# Designing a minibinder against a bacterial pterin-binding domain-containing protein

Target sequence: MAGKIKMIIDRIVEVKTNGVTSLVPMTKAKLILIGINPLKYDETTADDPDIIDKLIKYAKESGIEIASK

Starting minibinder: SSRFKRYFLAFARGDDDFKSPREAAEAIKRLVTRGGDEKIEEAADKFVEAVDDDDDKAIEALRNLVRAVRKNKEDPEVGRLLAESLRTLIRKLQ

Folding the sequences together gives this model.
Amino acid sequence: MAGKIKMIIDRIVEVKTNGVTSLVPMTKAKLILIGINPLKYDETTADDPDIIDKLIKYAKESGIEIASK
Amino acid sequence: SSRFKRYFLAFARGDDDFKSPREAAEAIKRLVTRGGDEKIEEAADKFVEAVDDDDDKAIEALRNLVRAVRKNKEDPEVGRLLAESLRTLIRKLQ
Repeated sequence: MAGKIKMIIDRIVEVKTNGVTSLVPMTKAKLILIGINPLKYDETTADDPDIIDKLIKYAKESGIEIASK
Repeated sequence: SSRFKRYFLAFARGDDDFKSPREAAEAIKRLVTRGGDEKIEEAADKFVEAVDDDDDKAIEALRNLVRAVRKNKEDPEVGRLLAESLRTLIRKLQ
């Protein structure tokens, strides 16, 4: 399956920015601090479980629940 | 003056619990210097030092940091993202 990494990134950005679109670039940029370049992932990107697990852990630390399917 | 705009709007709404504007500047430095670059590190150090000086000097140093990031970041897309993020922050500080 593909595109799950991008979906999770988009969900994290959506929750953290809460409709404040001017915060979107900085919210994306902070993923770089955990070793994730948010610009590398799109709907065709394979669902790498190691990257997905890292994103789910990061989201959980921020109070964001991501379905783990 | 608004005690350097609430520690850079609580480091762009991560709502970090910084104890000083210098701590927020150090967090920005850690973000932009990841992956290393001598010119970015130099501009980031100047920004951190300027934050304790006055608001106008800190904003000018932050603009210089934006230019250094855009020019020197190894991945140009990352450089553009970081620069856009910091420019948006600068607009809110003025």

The site on this pterin-binding domain-containing protein was a largely hydrophobic, helical stretch from Ser22 to Leu33, together with the loop residues Asn37, Pro38 and Leu39. The binder met it mainly with helices 1 and 4 and a loop bearing Phe11, Ala12 and Arg13. All structures and effects on binding described here were computed, not measured in a laboratory. Each mutant was made from the best design so far, the incumbent, and compared with it.

1. Ala12→Ile, Val78→Ser and Leu81→Trp were together predicted to impair binding, and were discarded. Ile12 kept alanine's contact with target Met26, and Ser78 hydrogen-bonded to target Asn37. In helix 4, Trp81 reached the target's Pro38 but left its Pro25, while binder Ser85 lost its hydrogen bonds to the target backbone. The bulky indole may have displaced the helix.

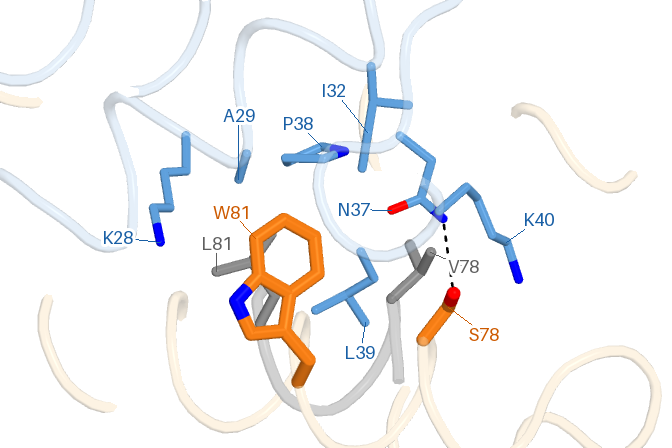
Leu81→Trp and Val78→Ser near target Lys28, Ala29 and Asn37 to Leu39, with old side chains gray, new ones orange and target residues blue. Dashes in these pictures mark polar contacts in a single prediction; the discussion ignores those that don't recur across predictions.

2. Glu77→Tyr, in helix 4, was predicted to diminish binding sharply and was dropped. Glutamate had only grazed target Leu39, and the mutant could not be placed reliably on the target. So light a contact did not explain the loss.

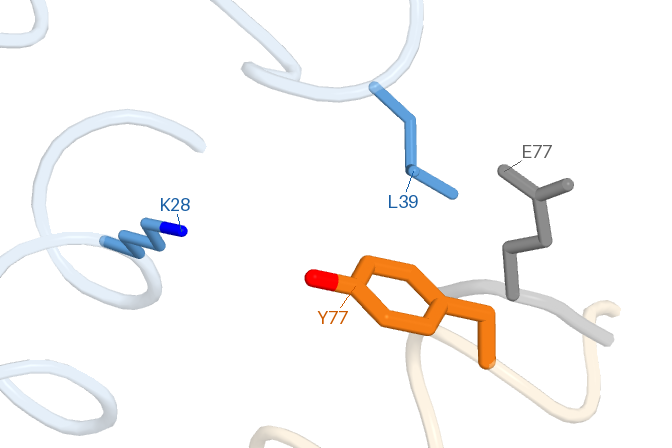
Glu77→Tyr beside target Lys28 and Leu39.

3. The loop changes Arg13→Gln and Asp75→Gly were rejected, being predicted to impair binding severely. Arg13 had rested against target Leu23, and Asp75 had hydrogen-bonded to target Asn37. No dependable complex emerged, perhaps because both ends of the site were loosened at once.

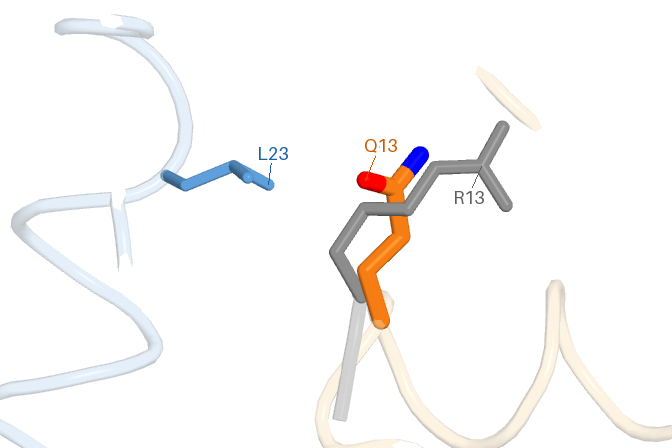
Arg13→Gln beside target Leu23.

4. Thr88→Gln was predicted to improve binding, and this mutant became the incumbent. Threonine had lain against target Ser22, whereas glutamine only brushed Ser22 and Pro25. The contacts offered no explanation, although glutamine generally suits a helix better than β-branched threonine and may have steadied helix 4.

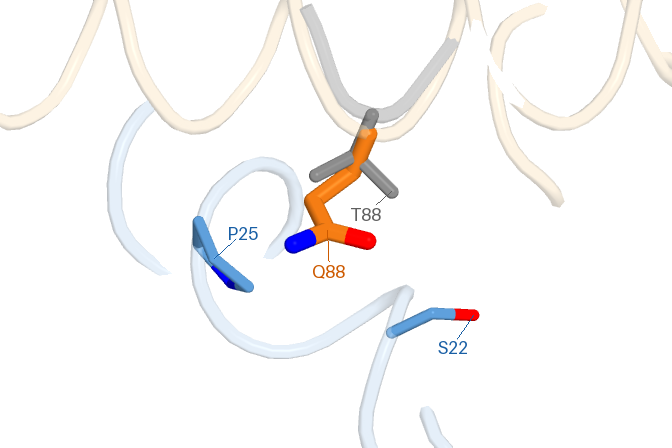
Thr88→Gln near target Ser22 and Pro25.

5. Ala12→Leu, Arg34→Pro and Val78→Leu were jointly predicted to boost binding and were carried forward. Leu12 covered target Leu23 as well as Met26, and Leu78 settled against target Ile32 and Leu39, which valine had scarcely reached. In helix 1, Pro34 gave up arginine's packing and backbone hydrogen bonds at target Ile32 and Leu33, and binder Asp75 lost its bond to target Asn37. Broader hydrophobic contact plausibly outweighed these losses.

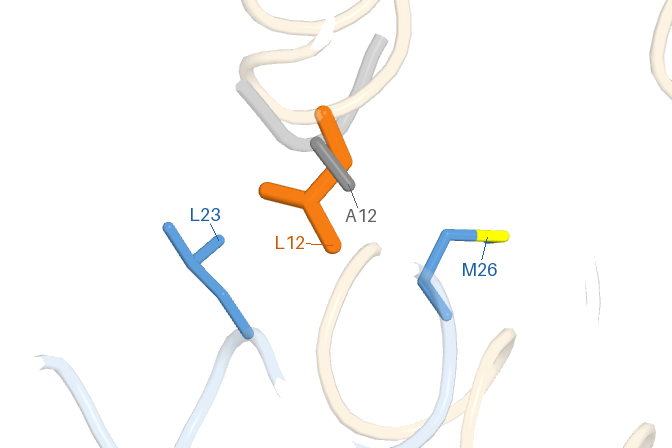
Ala12→Leu against target Leu23 and Met26.

6. With Glu77→Arg and Leu78→Phe, the change was predicted to diminish binding greatly, so the incumbent stood. Arg77 gained a hydrogen bond to the backbone of target Leu39, but Phe78 lost contact with that residue. Binder Leu31 and Leu82 also came away from target Ile32, suggesting that the rigid ring crowded its neighbours.

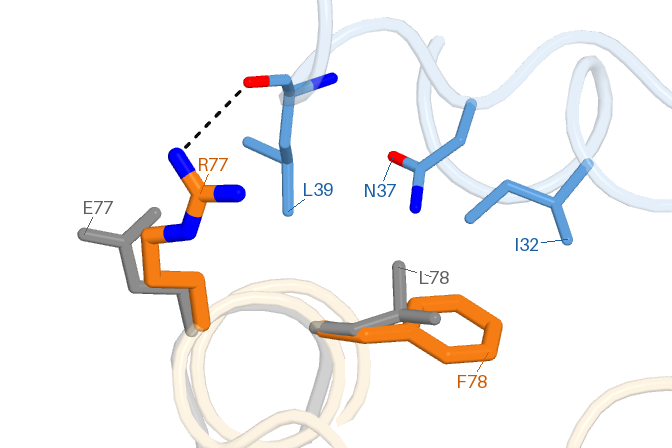
Leu78→Phe and Glu77→Arg near target Ile32, Asn37 and Leu39.

7. Arg30→Val, Glu77→Phe and Leu81→Trp were predicted to impair binding heavily and were set aside. The complex was too uncertain to read. Binder Arg30 and Glu77 had been peripheral, but Leu81 had nestled among target Pro25, Lys28, Ala29 and Leu39. Both aromatic changes echoed earlier losses, at positions 77 and 81.

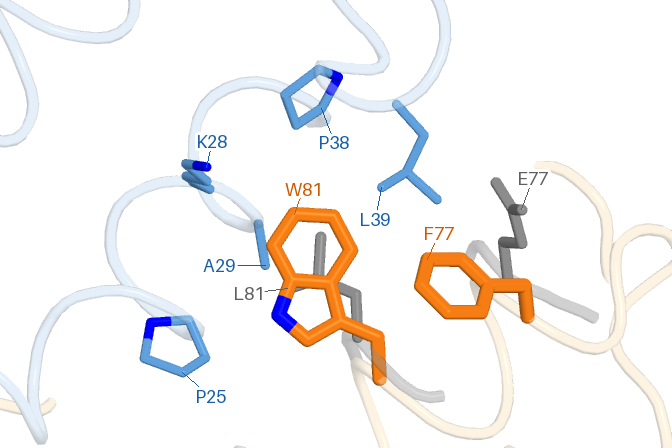
Leu81→Trp and Glu77→Phe near target Pro25, Lys28, Ala29, Pro38 and Leu39.

8. Phe11→Arg, Glu77→Pro and Gln88→Ala were predicted to diminish binding drastically and were not kept. No reliable arrangement was found. Phe11 had lain across target Met26 and Lys30, with a backbone hydrogen bond to the latter, and arginine would bring a positive charge near that lysine. Proline might also have distorted helix 4, while alanine shortened a side chain touching target Ser22.

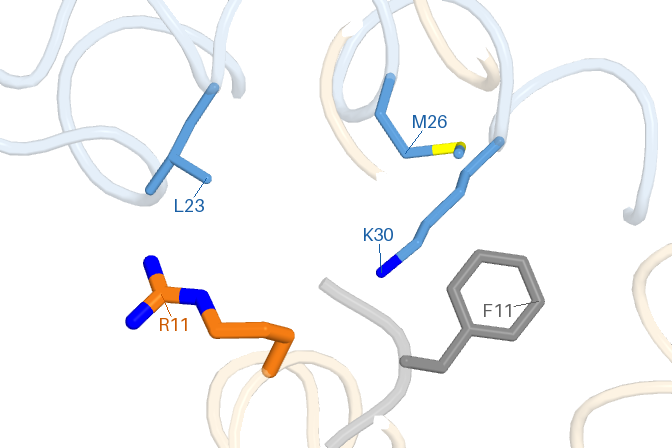
Phe11→Arg, overlaid on the incumbent's pose, near target Leu23, Met26 and Lys30.

9. Leu12→Val, Leu31→Met and Leu86→Arg were discarded after they were predicted to impair binding greatly. The mutant's position was unresolved. Leu12 had covered target Leu23 and Met26, and Leu31 had met target Ala29, Ile32 and Leu33. Reshaping these contacts while placing a charge at position 86, close to target Met26, may have spoiled the hydrophobic fit.

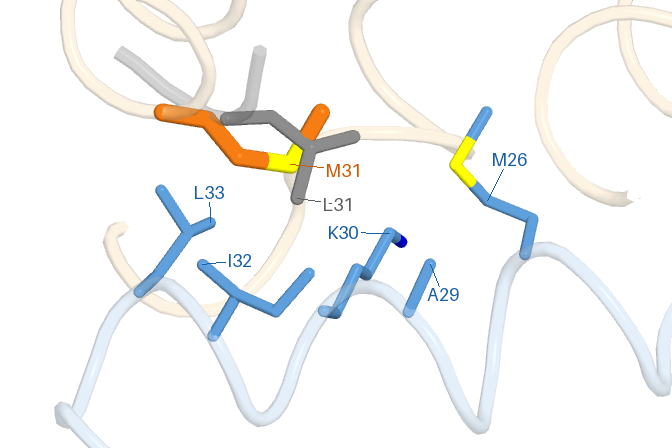
Leu31→Met, overlaid on the incumbent's pose, near target Met26, Ala29, Lys30, Ile32 and Leu33.

10. Leu12→Ala, Glu77→Asp and Lys92→His were predicted to diminish binding, leaving the incumbent in place. Asp77 still grazed target Leu39, and His92 preserved the hydrogen bond to target Ser22. Ala12, however, no longer reached target Leu23. That was the likeliest cost, and a new salt bridge from binder Asp16 to target Lys30 did not offset it.

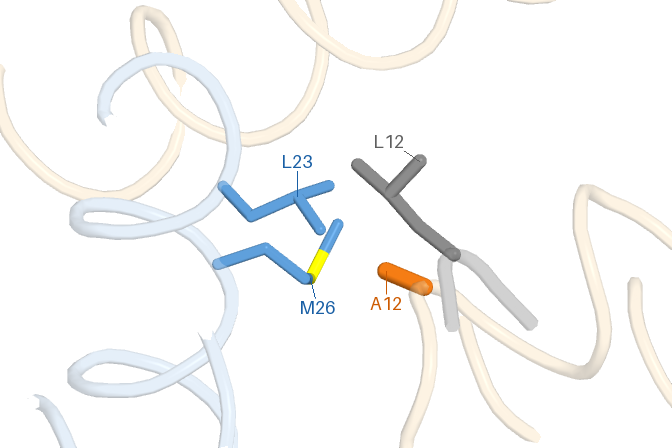
Leu12→Ala beside target Leu23 and Met26.

11. Leu82→Ala alone was predicted to impair binding severely and was rejected. Leucine had extended from helix 4 onto target Ile32, and without it no trustworthy complex formed in the prediction. Alanine probably left a gap in the hydrophobic cover around that residue.

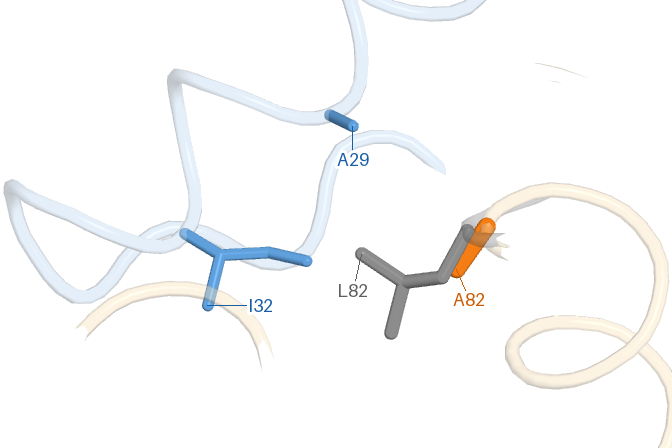
Leu82→Ala, overlaid on the incumbent's pose, near target Ala29 and Ile32.

12. Arg30→Gly and Asp75→Asn were predicted to diminish binding sharply and were dropped. The old side chains had only skimmed target Leu33 and Asn37, respectively, and the mutant's placement was uncertain. The contacts did not account for this, though glycine could have destabilised helix 1.

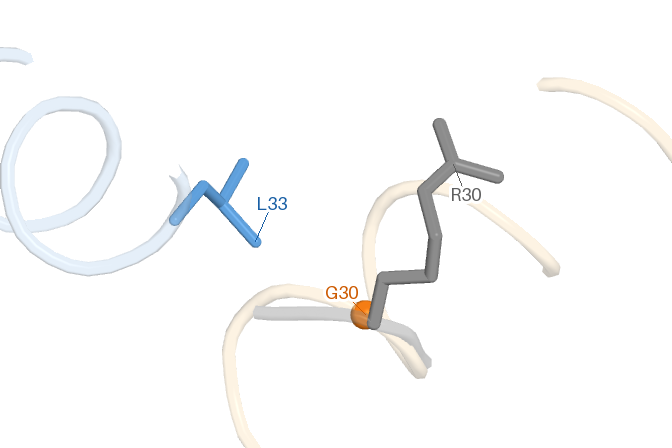
Arg30→Gly beside target Leu33.

13. Phe11→Gln, Pro34→Leu and Leu78→Tyr were predicted to impair binding greatly, and the incumbent remained. No credible binding arrangement appeared. Pro34 had contributed little contact, but glutamine removed the ring over target Met26 and Lys30. Tyrosine may also have been too bulky for leucine's place between target Ile32 and Leu39.

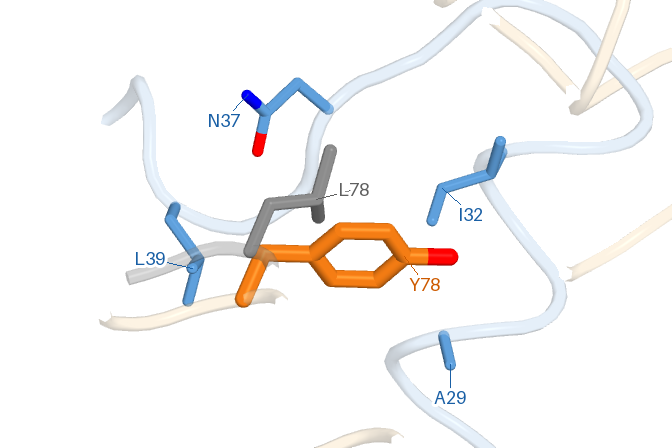
Leu78→Tyr, overlaid on the incumbent's pose, near target Ala29, Ile32, Asn37 and Leu39.

14. Ser85→Gly and Lys92→Glu were predicted to boost binding, giving a new incumbent. The change removed Ser85's hydrogen bonds to the backbone of target Pro25 and Met26, and Lys92's to target Ser22. In exchange, binder Leu31 and Leu86 closed on target Met26, and binder Asp16 formed a salt bridge with target Lys30. Glycine may have made room for tighter packing, though its effect was not separated from that of Glu92.

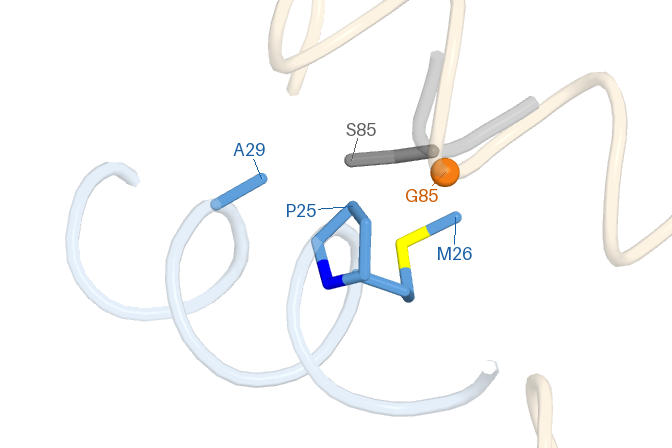
Ser85→Gly facing target Pro25, Met26 and Ala29.

15. Leu82→Ala, now in the new incumbent, was predicted to diminish binding greatly and was discarded. Alanine left target Ile32 and only brushed Met26 and Ala29. Binder Leu31 also lost target Ile32, binder Leu81 lost target Leu39, and the salt bridge broke. Uncovering Ile32 seemed to unsettle the surrounding interface.

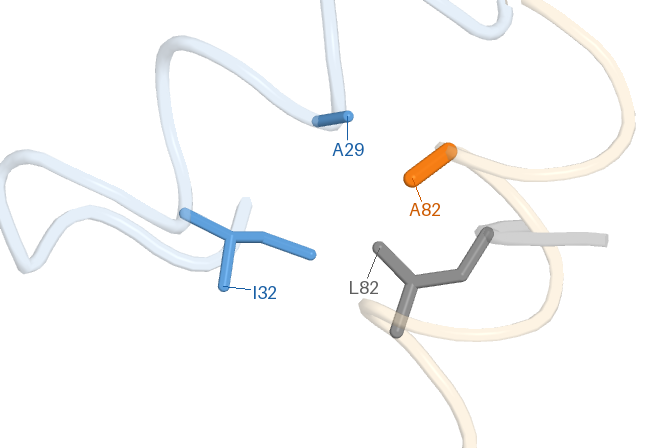
Leu82→Ala near target Ala29 and Ile32.

16. Phe11→Ile, Asp75→Val and Leu81→Glu were predicted to impair binding drastically and were set aside. The complex could not be modelled with assurance. Glu81 would put a charge into the mostly nonpolar hollow among target Pro25, Lys28, Ala29 and Leu39. Ile11 lacked the ring that had covered target Met26, and Val75 had no polar group to offer target Asn37.

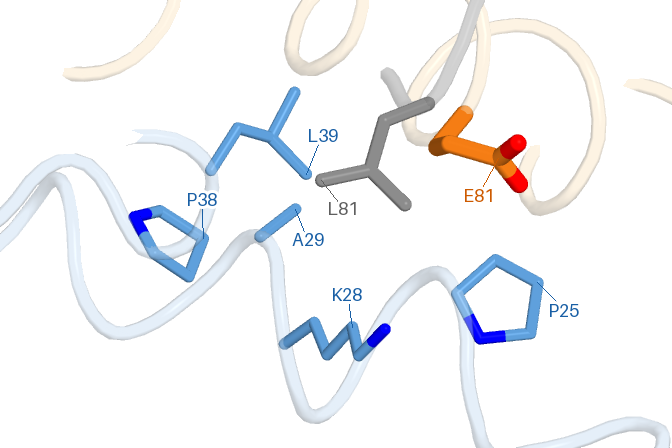
Leu81→Glu, overlaid on the incumbent's pose, near target Pro25, Lys28, Ala29, Pro38 and Leu39.

17. Ala27→Met, Gly35→Phe, Asn72→Ala and Leu82→Ala were together predicted to improve binding and were adopted. From helix 1, Met27 reached target Leu33, which alanine had merely grazed, while Phe35 and Pro34 pressed on target Ile32. Binder Asp75 regained its hydrogen bond to target Asn37, the salt bridge disappeared, and position 72 stayed clear of the target. Ala82 again left target Ile32, but Phe35 may have taken over the covering role of leucine.

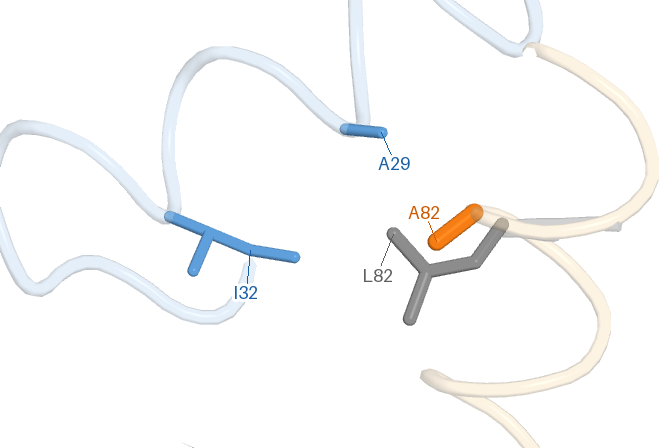
Leu82→Ala shown with target Ala29 and Ile32.

18. Pro34→Trp, Leu78→Glu and Ala82→Leu were predicted to diminish binding sharply and were rejected. Trp34 kept contact with target Ile32, but Phe35 lost it, and the restored Leu82 met target Met26 instead. Glu78 also left target Ile32 and hydrogen-bonded to target Asn37, whose bond to binder Asp75 vanished. Crowding and a charge beside the hydrophobic patch were both plausible causes.

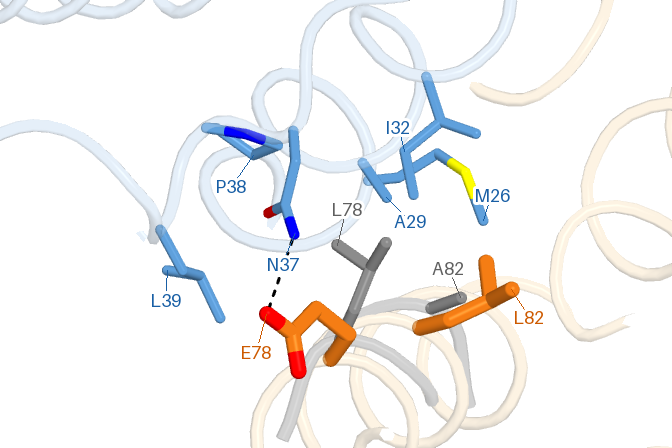
Leu78→Glu and Ala82→Leu near target Met26, Ala29, Ile32 and Asn37 to Leu39.

Mutant 17 was the best design overall, combining the changes of mutants 4, 5, 14 and 17. Together these were predicted to improve binding greatly over the start, and the interface was modelled with confidence.

Final sequence: SSRFKRYFLAFLRGDDDFKSPREAAEMIKRLVTPFGDEKIEEAADKFVEAVDDDDDKAIEALRNLVRAVRKAKEDPELGRLAAEGLRQLIRELQ

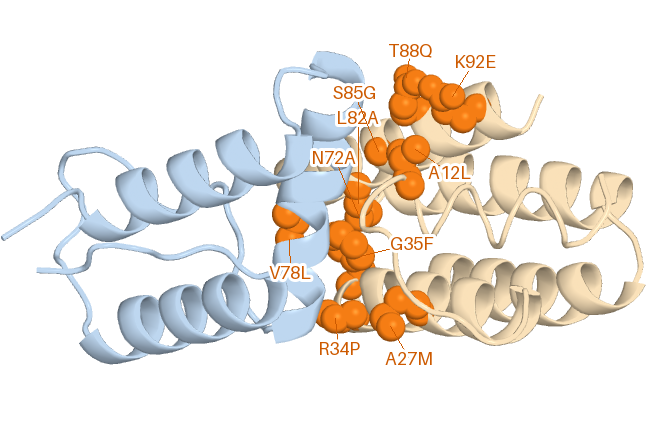
The final complex, with the target pale blue, the binder pale orange and side chains that differ from the start as orange spheres.

The predictions favored close hydrophobic cover of the target's Leu23, Met26, Ile32 and Leu33. On the binder, this meant Phe11 and Leu12 in the loop, Met27 and Leu31 in helix 1, and leucines at 78, 81 and 86 in helix 4, with Leu81 filling the hollow by target Pro25 and Ala29. Target Ile32 appeared to need a large nonpolar partner, either Leu82 or Phe35 accompanied by Ala82. Gln88 was favored on its own, and Gly85 in company with Glu92.

The predictions disfavored mutants with aromatic or charged residues at binder positions 78 and 81, or with replacements for Phe11, Arg30, Asp75 or Glu77, although most of these changes were tested only in combination. Polar contacts were a poor guide: hydrogen bonds were lost in mutants predicted to bind better and gained in mutants predicted to bind worse.